Interviewer: The target is a helix-turn-helix domain-containing protein from Gammaproteobacteria: MKHINSLSTTVSHLPGPQRLIRICEMLDLLNCSRTTLYRWVISGEFPAPKKRAGRTMGWTVTQYQQWLDNCC

The starting nanobody, numbered sequentially, is: QVQLVESGGGLVQAGGSLRLSCAASGFDLSLYTMNWFRRAPGKEREFVAAITASRGNTFYTDSVQGRFTISRDHAKNTVSLQMNSLRPEDTAVYYCAALGIRRGRIHLYWGQGTRVTVSA

Backbone model:
């Protein structure tokens, strides 16, 4: 659910929040099991997700992009 | 043998539309998560959109959400990017990429790119 402040006139160039790709979304993008993704993160073959207070939040789109550019 | 070829780029006025296409030969696109990326002059390549292999779910970067639509045509073995309400900041070379993971191995193919120029 998003709230748009109706008092704001135009919001066109604000830095967007870094939208995180959640674990379920990343599993879908990669078409792999949760166990496979977890093992790749531990082994360093896939980037570590962002965490907040010890909780896994997900990956940035930049992490996904950079991984694709550098793999293979 | 294995090839991705983008087409449909060109010069278009702001507010206009273009439809990009990415045709695969030598492999079945339905087995791959298909991505569109773009590279603007002087910038790093950035994610635009994806359509997943397993569920066909779509993902978009925030700046194109609601304006761009990614779709797949199984009969033609293509993926398309319908780009509406184009802006000058959408000017870039657009690349498609096919991502597949089988038996723990990554299979990744990139196209050569198609240029999109959006004039003010």
């Amino acid at each position: 659910m998003k709230h748009i402040n109706s008092l704001s006139t135009t919001v066109s160039h604000l830095p967007g929040p870094q939208r995180l790709i959640r674990i379920c979304e990343m599993l879908d993008l990669l078409n792999c099991s949760r166990t496979t993704l977890y093992r790749w993160v531990i082994s360093g073959e896939f980037p570590a997700p962002k965490k907040r207070a010890g909780r896994t939040m997900g990956w940035t789109v930049t992490q996904y992009q950079q991984w694709l550019d550098n793999c293979c | 043998q294995v090839q991705l070829v983008e087409s449909g780029g060109g010069l278009v006025q702001a507010g206009g539309s273009l439809r990009l296409s990415c045709a695969a030969s030598g492999f079945d696109l339905s087995l791959y998560t298909m991505n569109w990326f773009r590279r603007a002059p002087g910038k790093e390549r950035e994610f635009v959109a994806a359509i997943t292999a397993s569920r066909g779910n779509t993902f978009y970067t925030d700046s194109v959400q609601g304006r761009f639509t990614i779709s797949r045509d199984h009969a033609k073995n293509t993926v398309s990017l319908q780009m509406n309400s184009l802006r000058p900041e959408d000017t870039a070379v657009y690349y498609c990429a096919a991502l597949g993971i089988r038996r723990g191995r990554i299979h990744l193919y990139w196209g050569q790119g198609t240029r999109v120029t959006v004039s003010a």

Designer: All structures and binding effects here are computed estimates, untested by experiment.

Interviewer: Rank T52R/S54N/L99I against the starting nanobody: which binds more strongly?

Designer: The starting nanobody, by a wide predicted margin. Its CDR2 residues T52 and S54 hydrogen-bond to target D28, while L99 in CDR3 rests against target W67 and L68. The variant cannot be placed reliably, so the cause is unclear.

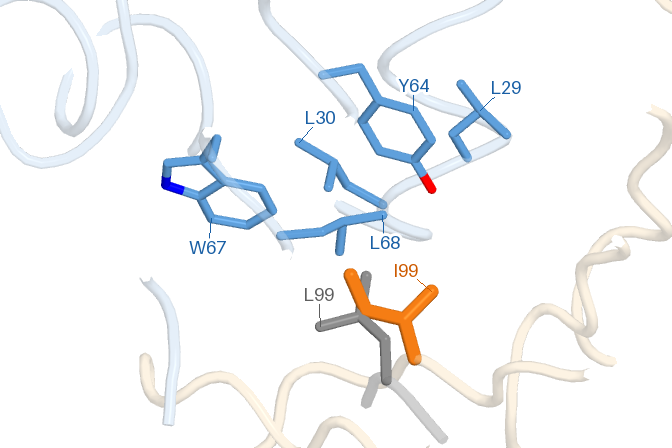
L99I, with the old side chain gray, the new one orange, and target residues including W67 and L68 blue. The close-ups each come from a single predicted structure, whose polar contacts are dashed; the description keeps to bonds found in a majority of the models.

Interviewer: How would S54R/L108M change the interaction?

Designer: It is predicted to weaken it. In CDR3, M108 keeps target L68 and adds C71 and C72, but binder I106 loses C72. R54 trades the hydrogen bond to target D28 for contact with N31.

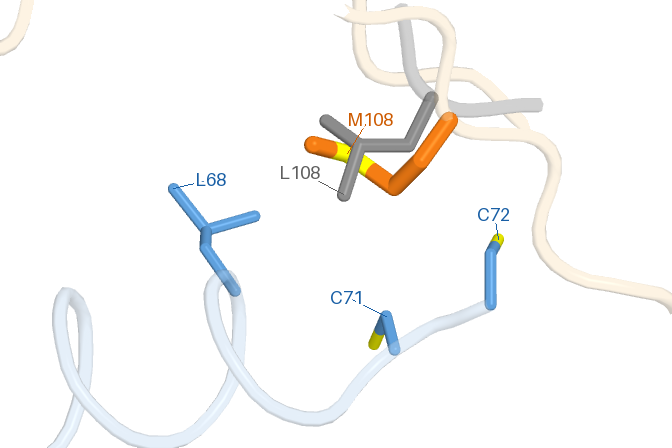
L108M beside target L68, C71 and C72.

Interviewer: Does N35D/A50S/F59Y hold the target more tightly?

Designer: Seemingly not; its modelled grip loosens greatly. D35 in CDR1 still hydrogen-bonds to target Y64. In CDR2, position 50 still grazes target L29, and Y59 adds a hydrogen bond to target D28, which binder R55 no longer touches. These contacts explain little, though partly burying aspartate's charge may be costly.

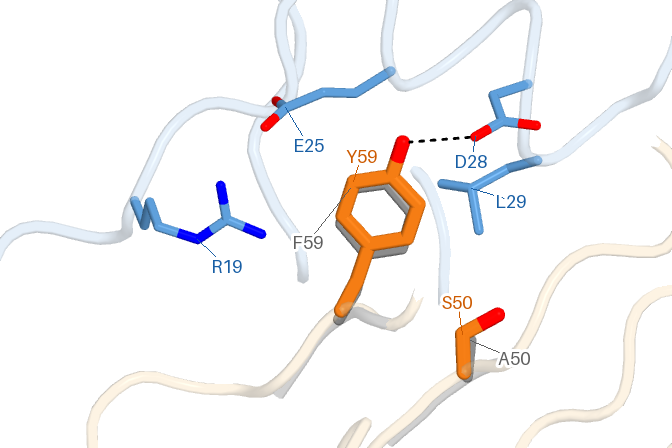
F59Y/A50S near target E25, D28 and L29.

Interviewer: Would you estimate that T52V/N57P improves, impairs or maintains binding?

Designer: It likely impairs predicted binding severely. Neither valine nor proline has a side chain that can hydrogen-bond to target D28, and binder S54 and R55 let go of it too. That carboxylate probably needs polar partners.

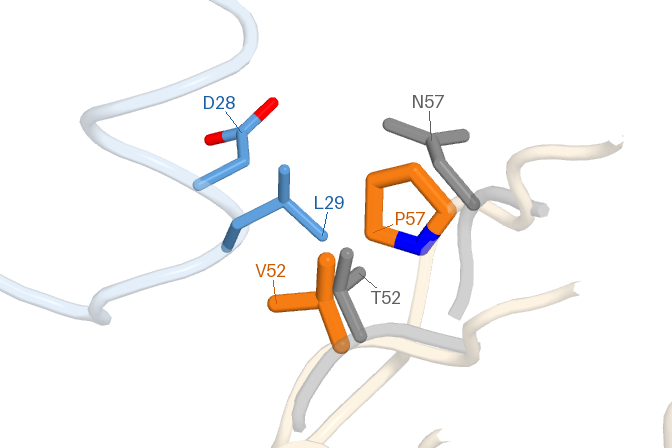
T52V/N57P beside target D28 and L29.

Interviewer: Which binds more strongly, A53G/S54R/L99M or the parent?

Designer: The parent is predicted to be far stronger. G53 and R54 in CDR2 find no lasting contact, and M99 exchanges target W67 for L30. Binder N35 and W110 also lose their packing against target Y64 and L68, respectively.

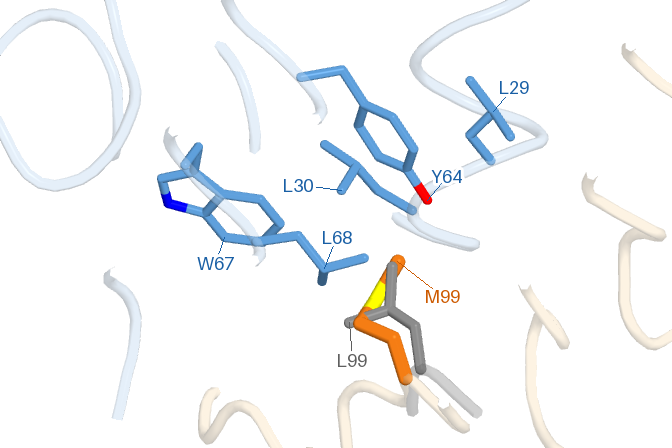
L99M among target L30, W67 and L68.

Interviewer: What would S54L/N57Y/L108K do to the interaction?

Designer: It is expected to weaken it. K108 hydrogen-bonds to the target backbone at W67 and N70, but the nanobody shifts, and its positions 52, 54 and 57 stop hydrogen-bonding to target D28. The new bonds apparently cannot compensate.

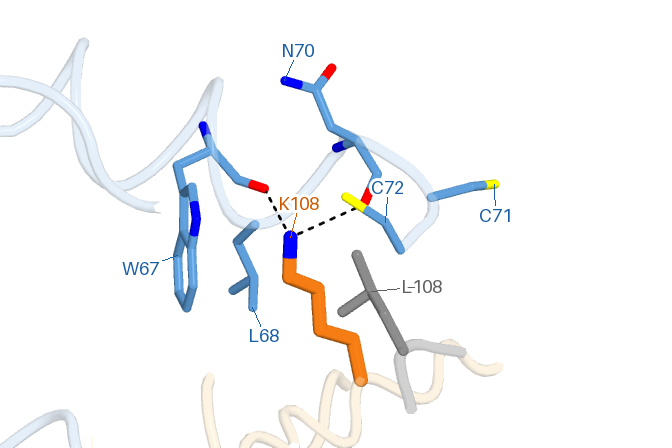
L108K near target W67, L68 and N70.

Interviewer: Does N35V/T52Y grip more tightly?

Designer: No, the predicted grip is much looser. Valine cannot reproduce N35's hydrogen bond to target Y64, and tyrosine may be too bulky where T52 meets target D28 and L29. No dependable bound structure emerges to check either idea.

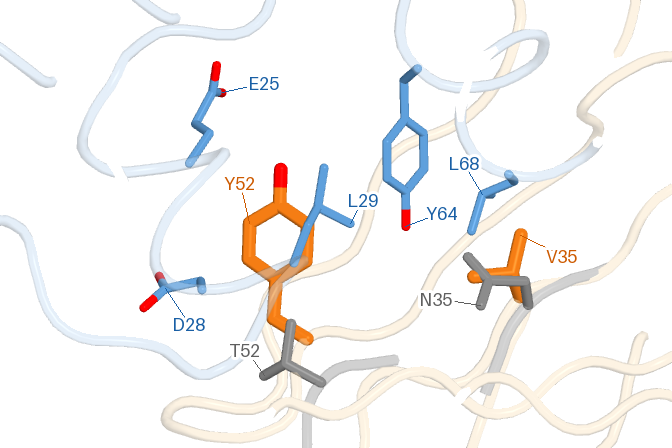
T52Y/N35V with target D28, L29 and Y64.

Interviewer: Does T52V/S54A/F59S improve, impair or maintain binding?

Designer: The estimate is a large impairment. The mutations remove hydroxyls that bond to target D28 and the ring that covers target E25 and L29. Where this variant would sit is uncertain.

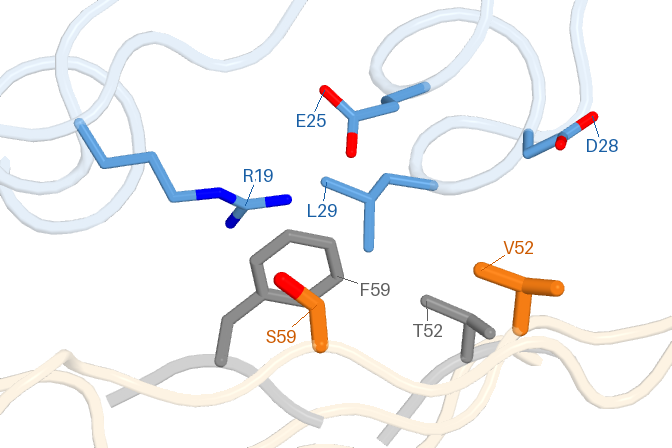
T52V/F59S near target E25, D28 and L29.

Interviewer: How does L99Y/I101M rank against the parent?

Designer: They look equivalent in the predictions, so the parent stays. Y99 keeps target W67 and L68 and adds packing and a backbone hydrogen bond at L30. M101, also in CDR3, keeps target W40 while swapping L30 for C32. Extra contacts need not bring a gain.

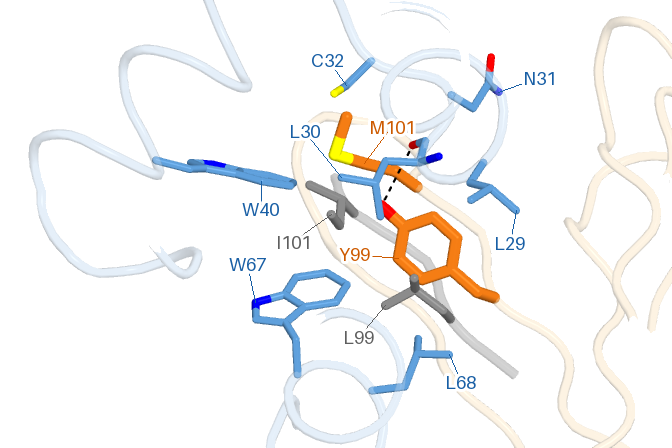
L99Y/I101M among target L30, C32, W40 and W67.

Interviewer: How would T58R/I101T change the interaction?

Designer: It is predicted to strengthen it, and this design becomes the parent. T101 stays against target W40 and hydrogen-bonds to the L30 backbone, which isoleucine's side chain cannot do. R58 in CDR2 only brushes target K2 and H3. The new bond is a plausible contributor, but neither mutation is tested alone.

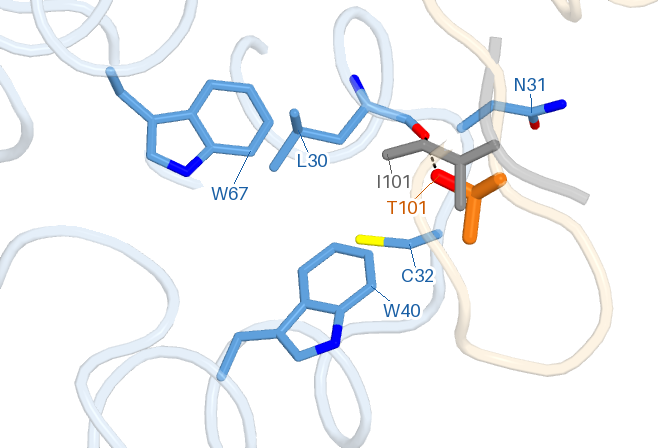
I101T beside target L30 and W40.

Interviewer: Does L99F/I106L hold on more tightly?

Designer: Seemingly not; the computed hold weakens sharply. F99 keeps target L30, W67 and L68 but loses Y64, while L106 in CDR3 keeps target W67 but loses W40. Both remain hydrophobic, suggesting that shape matters too.

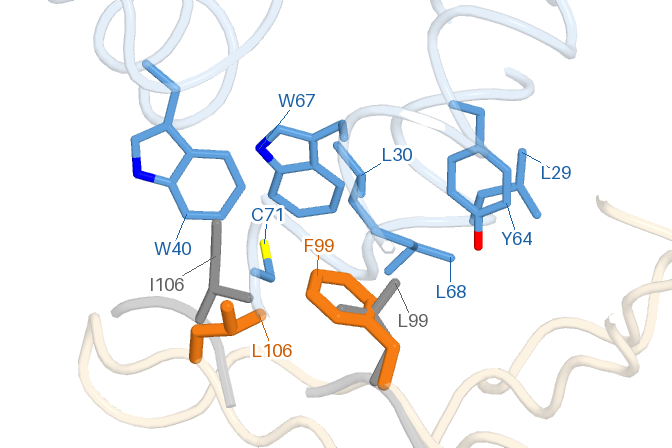
L99F/I106L among target W40, Y64 and W67.

Interviewer: What is your estimate for T33I/L99M?

Designer: Predicted binding is greatly impaired. T33 in CDR1 hydrogen-bonds to the backbone of target L29, and isoleucine lacks its hydroxyl. Methionine might also disturb leucine's fit around target Y64 and W67, but the modelled complex is too uncertain to tell.

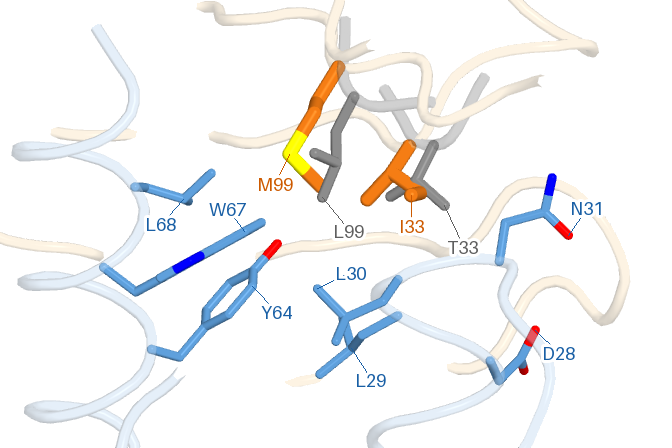
L99M/T33I near target L29, Y64 and W67.

Interviewer: Which is stronger, S54T/R58G/L99V or the parent?

Designer: The parent, by a large computed margin. T54 preserves the hydrogen bond to target D28, but the nanobody moves and its N57 loses that partner. G58 gives up only faint contacts. V99 retains just target L68, so it may be too short to span this hydrophobic patch.

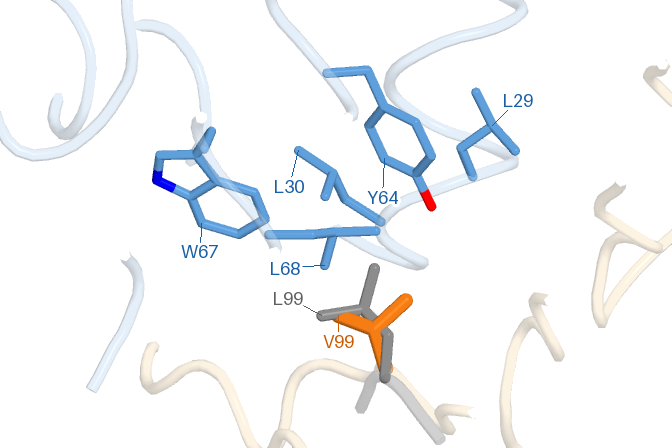
L99V among target L30, Y64, W67 and L68.

Interviewer: How would S54R/R55D/T101V affect the interaction?

Designer: The prediction is that it weakens. D55 puts a negative charge near target D28, probably repelling it, and R54 drops serine's bond there. V101 touches target C32 and W40 but lacks the hydroxyl that bonds to the L30 backbone.

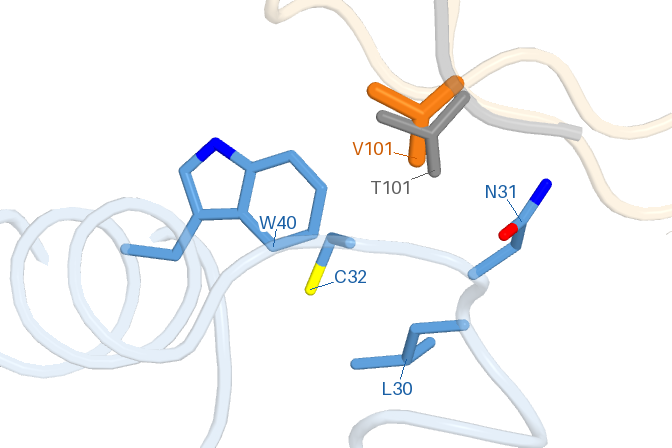
T101V beside target L30, C32 and W40.

Interviewer: Does F59R/G104S/I106M tighten the grip?

Designer: Apparently not; the modelled grip is far weaker. In CDR3, S104 keeps a backbone hydrogen bond to target W40, and M106 still meets target W40 and W67. R59 forms a salt bridge with target E25, but leaves L29 and approaches the target's positive R19, which may outweigh that attraction.

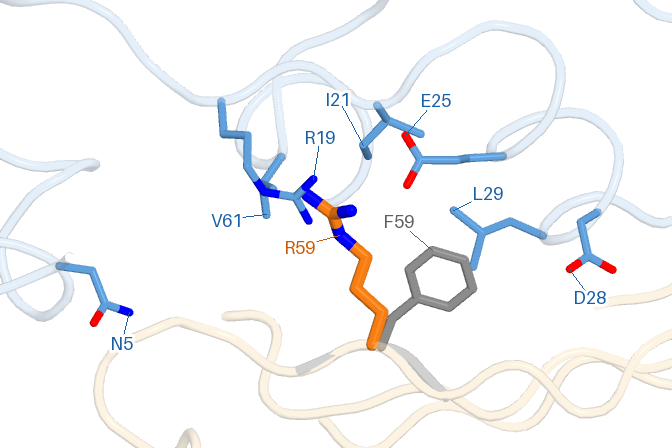
F59R near target R19, I21, E25 and L29.

Interviewer: Would S54R/R55H/G100T improve, impair or maintain binding?

Designer: It likely improves predicted binding, making this the new parent. T100 in CDR3 hydrogen-bonds to target N31, where glycine has no stable contact. H55 stays against target D28, which R54 only skims. Binder T33 and T101 gain bonds to the target backbone at D28 and L30, respectively. Together these gains may offset losing serine's bond.

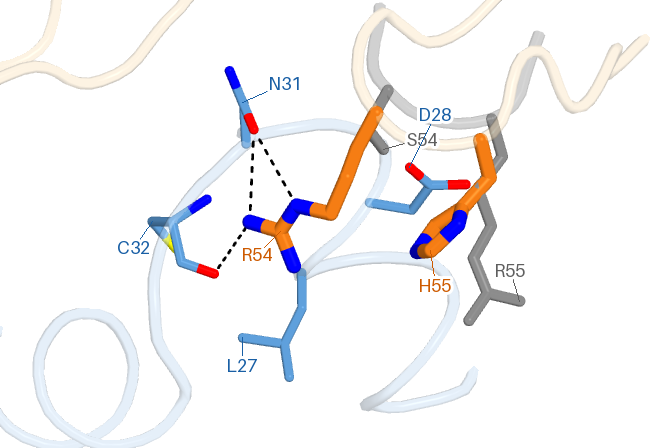
S54R/R55H beside target D28 and N31.

Interviewer: Rank L31G/L99F/I106P against that parent.

Designer: The variant appears stronger in the predictions and is carried forward. In CDR1, the backbone of G31 hydrogen-bonds to target N31. F99 exchanges target Y64 for W67, while P106 leaves target W67, keeps W40 and reaches C71 and C72. Binder G104 also regains its backbone bond to W40. Since L99F fares badly alongside I106L, its value may depend on its neighbours.

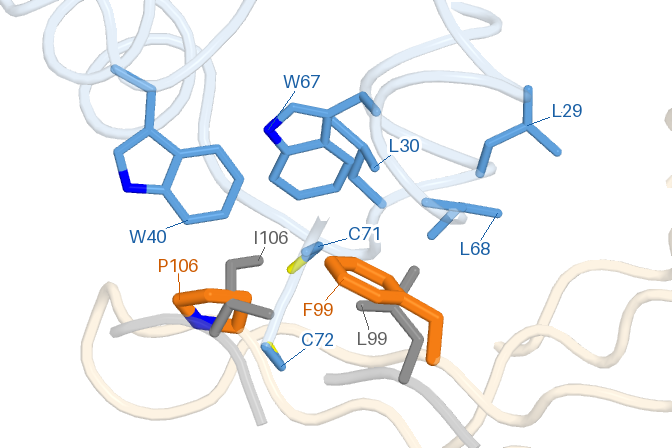
L99F/I106P among target W40, W67, C71 and C72.

Interviewer: What would T33V/R58F/R105G do to the interaction?

Designer: It is expected to weaken it greatly. F58 engages target residues K2 through N5, but the nanobody shifts. V33 loses the hydrogen bond to the target's L29 backbone, and G105 in CDR3 gives up a light touch on target W40. Binder G104 and W110 also release target W40 and L68, respectively.

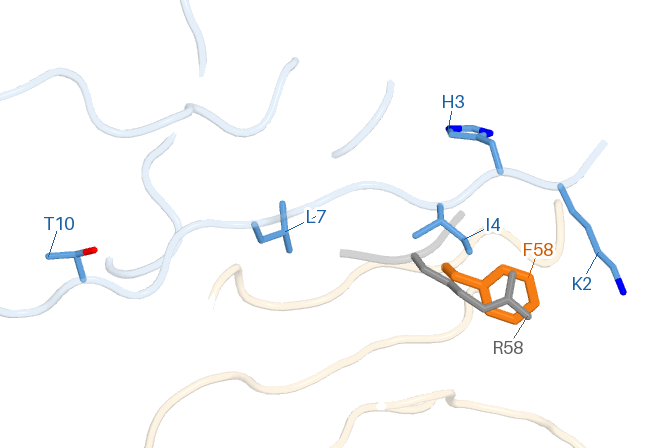
R58F near target K2, H3, I4 and T10.

Interviewer: Does N35R/R54Q/G104S hold the target more tightly?

Designer: Seemingly not; its predicted hold is much looser. R35 and Q54 lose hydrogen bonds to target Y64 and N31, respectively, and S104 bonds to target T36 instead of W40. Binder F37 and L108 both lose target L68, perhaps because the long, charged R35 now crowds it.

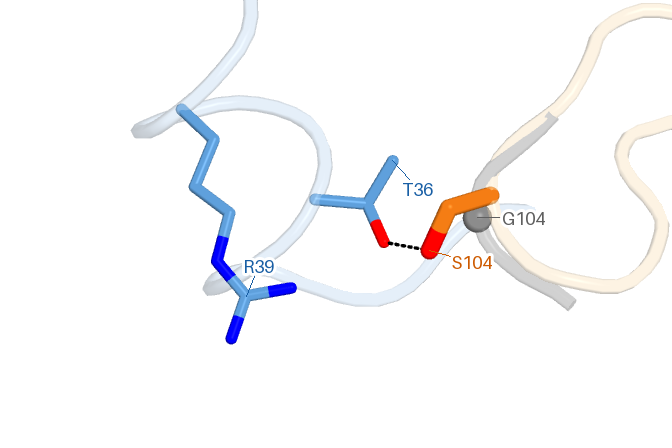
G104S beside target T36 and R39.

Interviewer: Which design is best overall?

Designer: The one combining T58R/I101T, S54R/R55H/G100T and L31G/L99F/I106P. Its interface is modelled with confidence, and it is predicted to bind far better than the start: QVQLVESGGGLVQAGGSLRLSCAASGFDLSGYTMNWFRRAPGKEREFVAAITARHGNRFYTDSVQGRFTISRDHAKNTVSLQMNSLRPEDTAVYYCAAFTTRRGRPHLYWGQGTRVTVSA

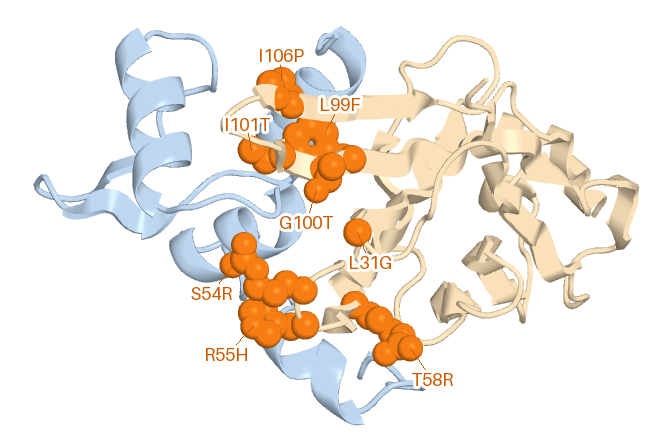
The final complex, with the target pale blue, the binder pale orange and side chains that differ from the start as orange spheres.

Interviewer: What does this target want from a binder?

Designer: The predictions favor compact polar side chains along target D28 to N31: binder T52 and N57 for D28, T100 for N31, and T33 and T101 for the backbone between them. Binder G31 adds a backbone bond, and neutral N35 pairs with target Y64.

They also favor well-fitted hydrophobic groups: binder F59 over target L29, and binder F99 with P106 across target L30, W40, W67, L68 and the terminal cysteines. Binder L108 and framework F37, F47 and W110 cover the target helix from V61 to L68, while framework R45 pairs with target D69.

The mutations come in groups, so individual lessons are inferences. Still, the predictions argue against stripping target D28 of hydrogen bonds or placing like charges near target D28 or R19. On the binder, they disfavor a charge at 35, a short side chain at 99, and losing the threonine at 33 or 52.